# Minibinder design against a fluoroacetyl-CoA-specific thioesterase-like protein

The target is a fluoroacetyl-CoA-specific thioesterase-like domain-containing protein from the Terrabacteria group.

Target sequence: MVPGLVNECQLLVREENTATHLGSGDVSALATPEMIRLMEKASVAAVDPLLPEGYKTVGILVNVRHLAATPMGMEVKVRAELAEVDGRRLVFRVEAHDEVEKVGEGEHHRMIIDAKKFGEKVGKKGSPHKFGPDSHHLQI

Starting minibinder: DNESEFSRNIKERLEQLFKYLYLLLREELSEEEAREEMEKAIREFAEEFGEDYEELLKMFEKFMESFS

All structures and binding effects here are computed predictions, not experimental measurements.

1. Swapped into the starting design, Glu44→Arg, Phe45→Tyr and Glu48→Val boost predicted binding. A previously uncertain pose becomes defined. In the binder's second helix, Tyr45 hydrogen-bonds to the backbone of target Gly4 and lies against Pro49 and Leu50, Val48 rests on Pro49, and Arg44 grazes Pro49 and Glu53. Shedding two negative charges may suit this largely nonpolar patch, though no replacement is isolated. This variant becomes the parent sequence.

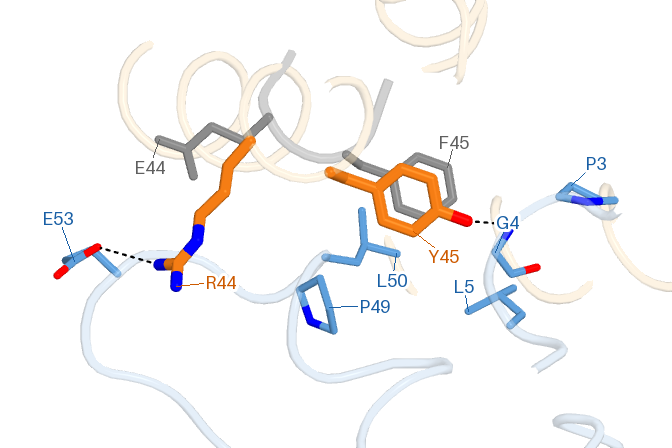
Phe45→Tyr and Glu44→Arg near target Gly4, Pro49, Leu50 and Glu53, with old side chains gray, new ones orange and target residues blue. Each close-up shows one of several predicted models, with close polar atoms joined by dashes; the discussion ignores those that don't recur across predictions.

2. The variant with Arg13→His and Leu21→Pro shows a large loss in predicted affinity. In the parent's first helix, Arg13 hydrogen-bonds to the backbone of target Ala83, and Leu21 sits against Leu51 and Pro52. The variant has no reliable pose. Histidine's shorter reach or proline's disruption of the helix could be responsible.

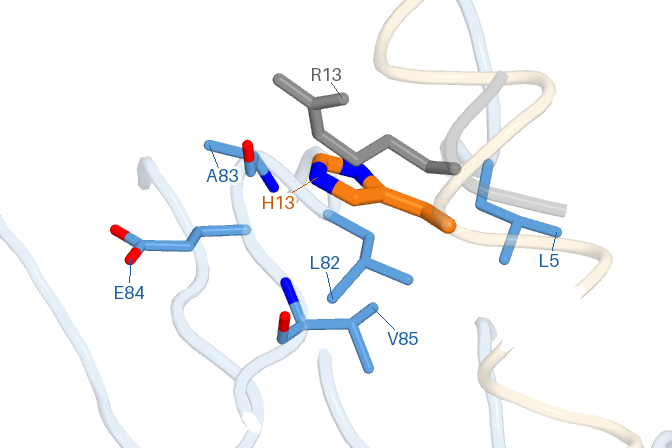
Arg13→His beside target Ala83, Glu84 and Val85.

3. Arg44→Lys leaves predicted binding about where it was. Lysine hydrogen-bonds to the backbone of target Leu51, whereas arginine only brushed Pro49 and Glu53, but binder Arg13 loses touch with Val85. Either long, positive side chain seems acceptable, and the parent keeps arginine.

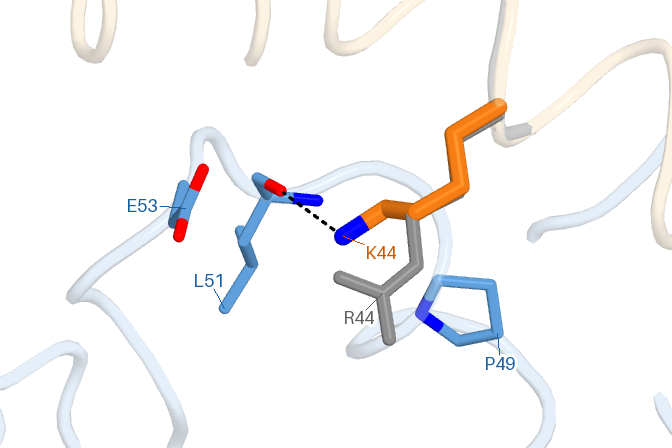
Arg44→Lys near target Pro49, Leu51 and Glu53.

4. Placed in the parent sequence, Tyr45→Thr makes little difference to modelled binding. Threonine retains target Leu50 but gives up Gly4 and Pro49. Binder Arg13 meanwhile gains a salt bridge to Glu81 and a hydrogen bond to the Leu82 backbone, which may compensate. Tyr45 stays.

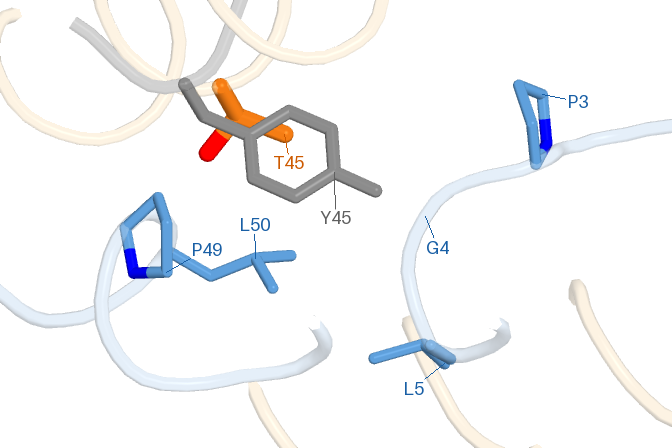
Tyr45→Thr beside target Gly4, Pro49 and Leu50.

5. For Arg13→Ile with Leu17→Phe, the prediction is a loss in affinity. The pose becomes uncertain. Isoleucine cannot supply arginine's side-chain hydrogen bond to target Ala83, and phenylalanine may be too bulky where Leu17 meets Leu50. Neither is kept.

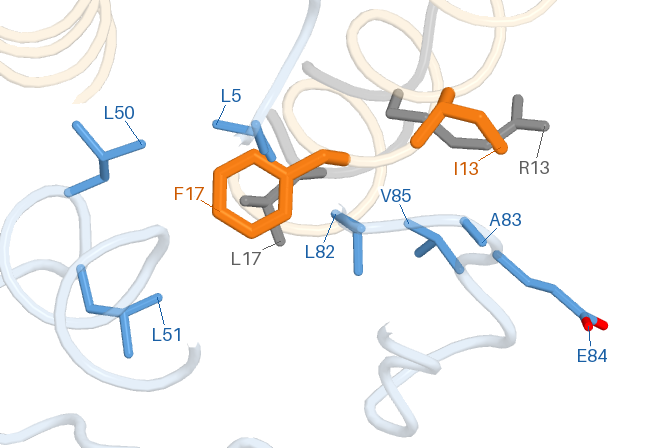
Leu17→Phe and Arg13→Ile near target Leu50, Ala83, Glu84 and Val85.

6. Together, Glu3→Leu, Gln16→Glu, Leu24→Ile and Glu51→Gln push predicted binding upward. In the first helix, Leu24 reached only target Tyr55, while Ile24 also meets Arg88 and Ile112. Binder Tyr20 shifts from those two residues to Val85, and Glu27 gains a salt bridge to Arg88. Position 16 stays on Val85, loop position 51 loosens its contact with Pro3, and position 3 remains without a lasting partner. All four enter the parent sequence, with individual credit unresolved.

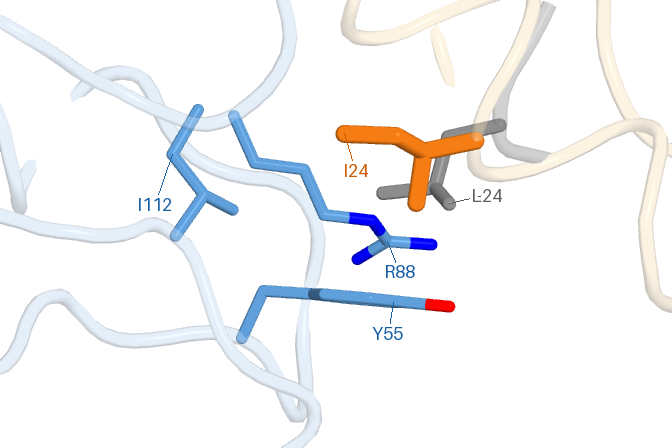
Leu24→Ile among target Tyr55, Arg88 and Ile112.

7. Introduced into the parent, Phe6→Leu, Leu21→Ile and Glu28→Met severely impair predicted binding. No dependable pose remains. Methionine cannot reproduce Glu28's salt bridge to target Lys117, and isoleucine's branching may fit poorly where Leu21 meets Leu51, Pro52 and Ile112. Phe6 had only slight contact with Val6 and Arg79. The set is dropped.

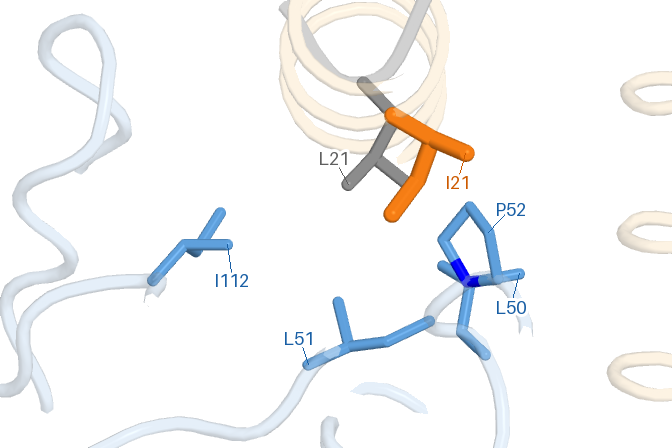
Leu21→Ile, laid onto the parent's pose, beside target Leu51, Pro52 and Ile112.

8. The Leu14→Thr and Leu25→Ser variant shows a steep fall in computed affinity. Leu14 covered target Leu5, and Leu25 lay against Pro52 and Tyr55. Small polar side chains probably cover these hydrophobic surfaces poorly, and the pose is no longer well defined. Both leucines stay.

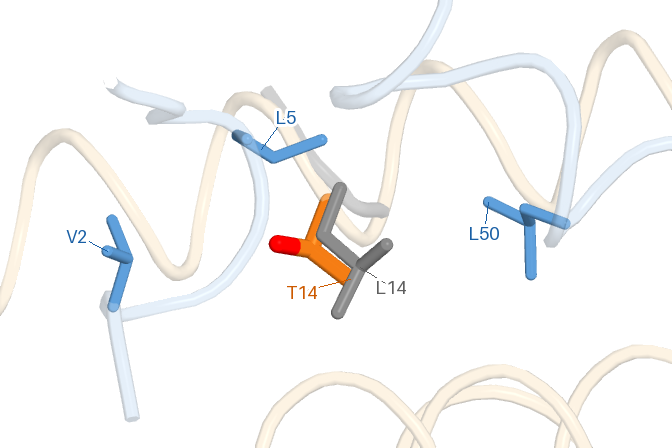
Leu14→Thr near target Val2, Leu5 and Leu50.

9. Ala41→Gln with Arg44→Met drives predicted binding sharply downward. In this parent, Ala41 sits against target Pro52, and Arg44 hydrogen-bonds to the backbones of Pro49 and Leu51. Glutamine may crowd the first site, while methionine has no side-chain donor for the second. The variant lacks a reliable pose and is discarded.

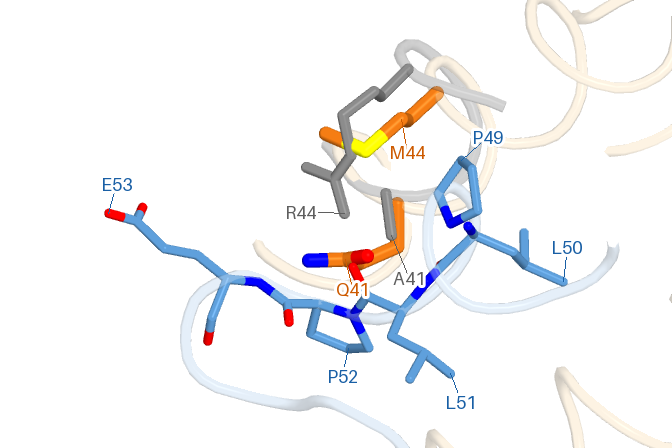
Arg44→Met and Ala41→Gln, laid onto the parent's pose, near target Pro49, Leu51 and Pro52.

10. Swapped into the parent sequence, Glu16→Asp does not appreciably alter predicted binding. Both side chains rest on target Val85, so their length appears to matter little. Glu16 is retained.

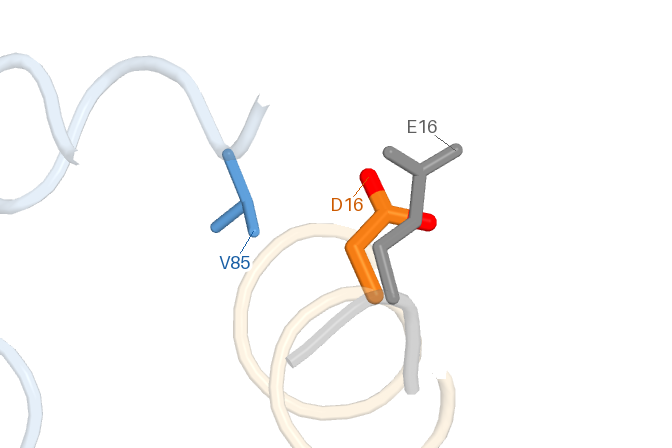
Glu16→Asp beside target Val85.

11. The variant with Ile24→Leu and Gln51→Glu loses predicted affinity. Leucine keeps target Tyr55 but loses Arg88 and Ile112, while position 51 stays in marginal contact with the Pro3 region. This partial reversal of step 6 supports keeping the parent's pair, with isoleucine's broader packing the likelier reason.

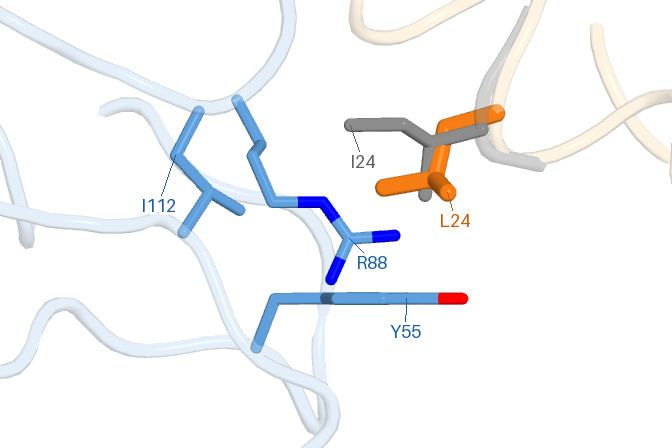
Ile24→Leu among target Tyr55, Arg88 and Ile112.

12. Combined, Leu3→Met, Phe6→Lys, Lys11→Asp and Ala41→Tyr push modelled binding far downward. Tyr41 reaches target Leu51 as well as Pro52, but binder Leu14 and Leu17 lose their contacts with Leu5 and Leu50. The large ring may lever the first helix away. Lys6 also loses phenylalanine's light contacts, and positions 3 and 11 have no stable partner either way. None is adopted.

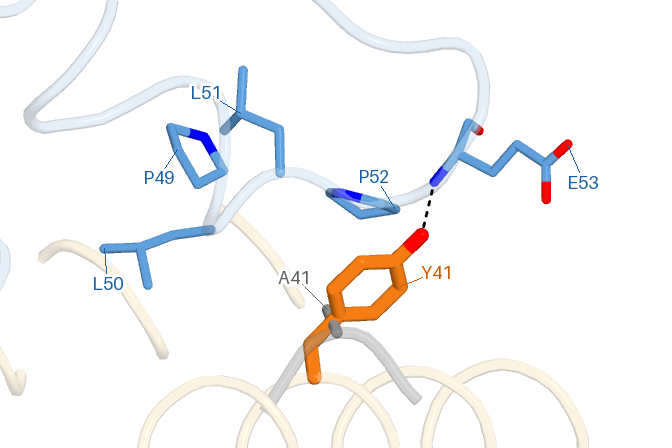
Ala41→Tyr beside target Leu51 and Pro52.

13. In the parent sequence, Ile10→Val leaves predicted binding essentially unchanged. Isoleucine lay against target Leu5, whereas the smaller valine only skims Gly4 and Leu5, and binder Arg13 gains contact with Leu82. Close packing at position 10 seems dispensable. The parent carries on unchanged.

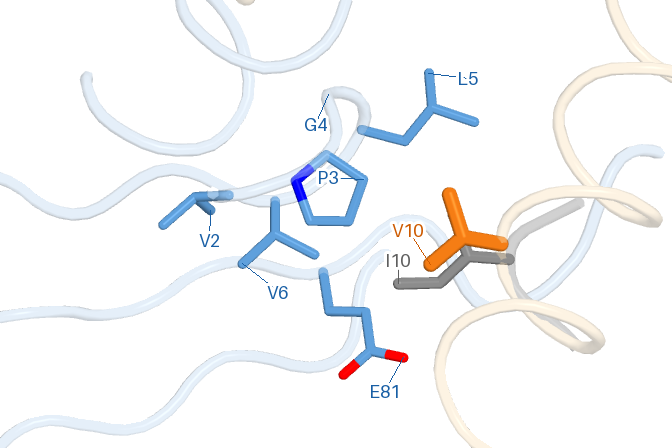
Ile10→Val near target Gly4 and Leu5.

14. Variant Tyr45→Glu shows a loss in expected affinity and is set aside. Glutamate keeps target Leu50 but loses Gly4. Threonine did likewise without penalty in an earlier parent, so the cost probably comes from placing a negative charge against a nonpolar surface.

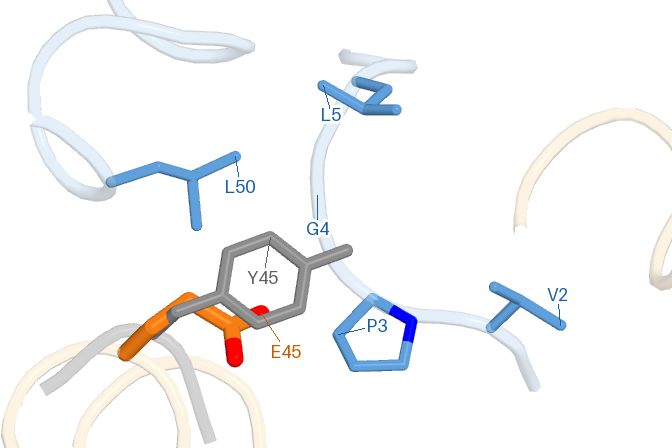
Tyr45→Glu beside target Gly4 and Leu50.

15. Asn9→Arg moves predicted binding upward. Asparagine, in the first helix, had no stable partner. Arginine reaches target Glu81 to form a salt bridge, which apparently outweighs the nearby positive charge of Arg79. Binder Phe6 also settles onto Val6, and Arg13 onto Leu82. Arg9 joins the parent sequence.

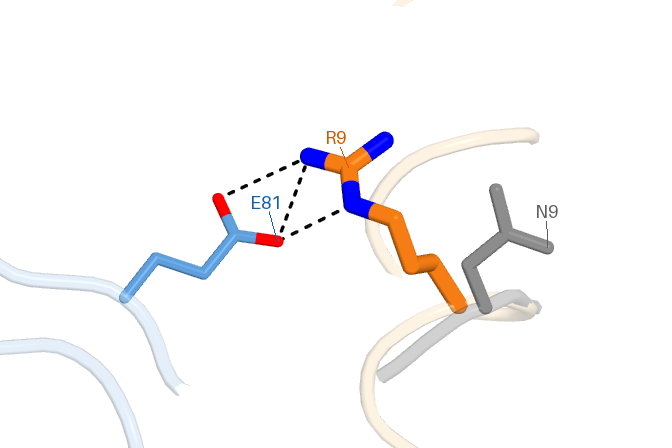
Asn9→Arg beside target Glu81.

16. Swapped in together, Phe6→Lys, Glu16→Met and Tyr45→His impair computed binding. Lys6 exchanges packing on target Pro3 and Val6 for a probably repulsive approach to Arg79. His45 keeps Leu50 but loses the Gly4 hydrogen bond, and Met16 still rests on Val85. Binder Arg13 gains a salt bridge to Glu81, but Ile10 leaves Leu5. The parent is retained.

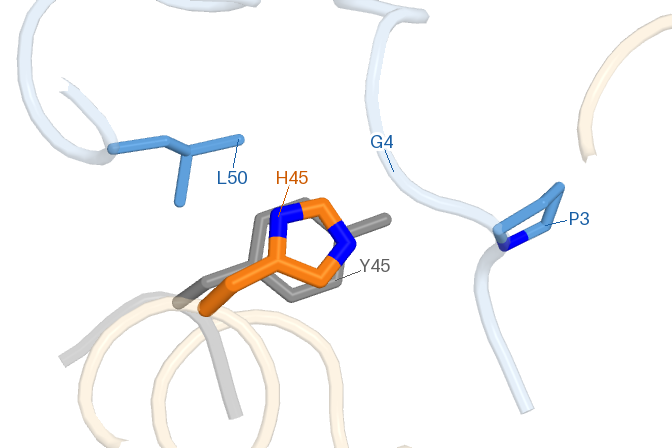
Tyr45→His near target Pro3, Gly4 and Leu50.

17. The variant with Ile10→Asn and Phe18→Met shows a gain in predicted affinity. Asn10 trades packing on target Leu5 and Val6 for a hydrogen bond to the Gly4 backbone, a natural partner for an amide. Met18 brushes Leu50, where phenylalanine had no lasting contact. Binder Leu17 gains Val47, and Leu21 and Ala41 gain Leu50, suggesting a closer fit overall. Both replacements are kept, though their effects cannot be separated.

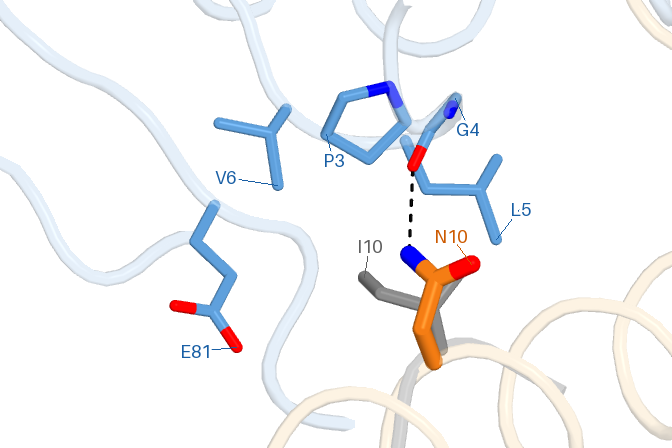
Ile10→Asn near target Gly4, Leu5 and Val6.

The best design combines steps 1, 6, 15 and 17. It has a confidently modelled interface and is predicted to bind far better than the starting design.

Final sequence: DNLSEFSRRNKERLEELMKYLYLILREELSEEEAREEMEKAIRRYAEVFGQDYEELLKMFEKFMESFS

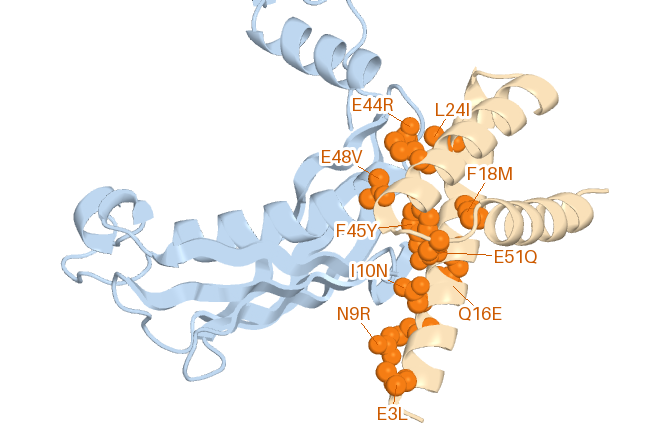
The whole final complex, with the target pale blue, the binder pale orange and side chains that differ from the start as orange spheres.

The predictions favor a hydrophobic center on the binder's first helix. Leu14 covers target Leu5, while Leu17, Leu21, Ile24 and Leu25 cover Val47, Leu50 to Pro52, Tyr55 and Ile112. From the second helix, a small Ala41 and an uncharged residue at 45 meet target Leu50, Val48 meets Pro49, and Phe49 lies along Val2 to Gly4. Phe6 adds packing on target Pro3 and Val6.

Around this center, they favor complementary charges: binder Arg9 with target Glu81, Glu27 with Arg88, and Glu28 with Lys117. The target's exposed backbone suits hydrogen-bond donors, with Asn10 at Gly4 and arginine or lysine at binder position 44 near Leu51. Arg13 is worth keeping along target Leu82 to Glu84, while position 16 tolerates either acidic residue.

The clearest thing to avoid is glutamate at binder position 45. On evidence from combined replacements only, the predictions also disfavor bulk at 41, lysine at 6, proline at 21, small polar residues at 14 and 25, and nonpolar residues at 13, 28 and 44.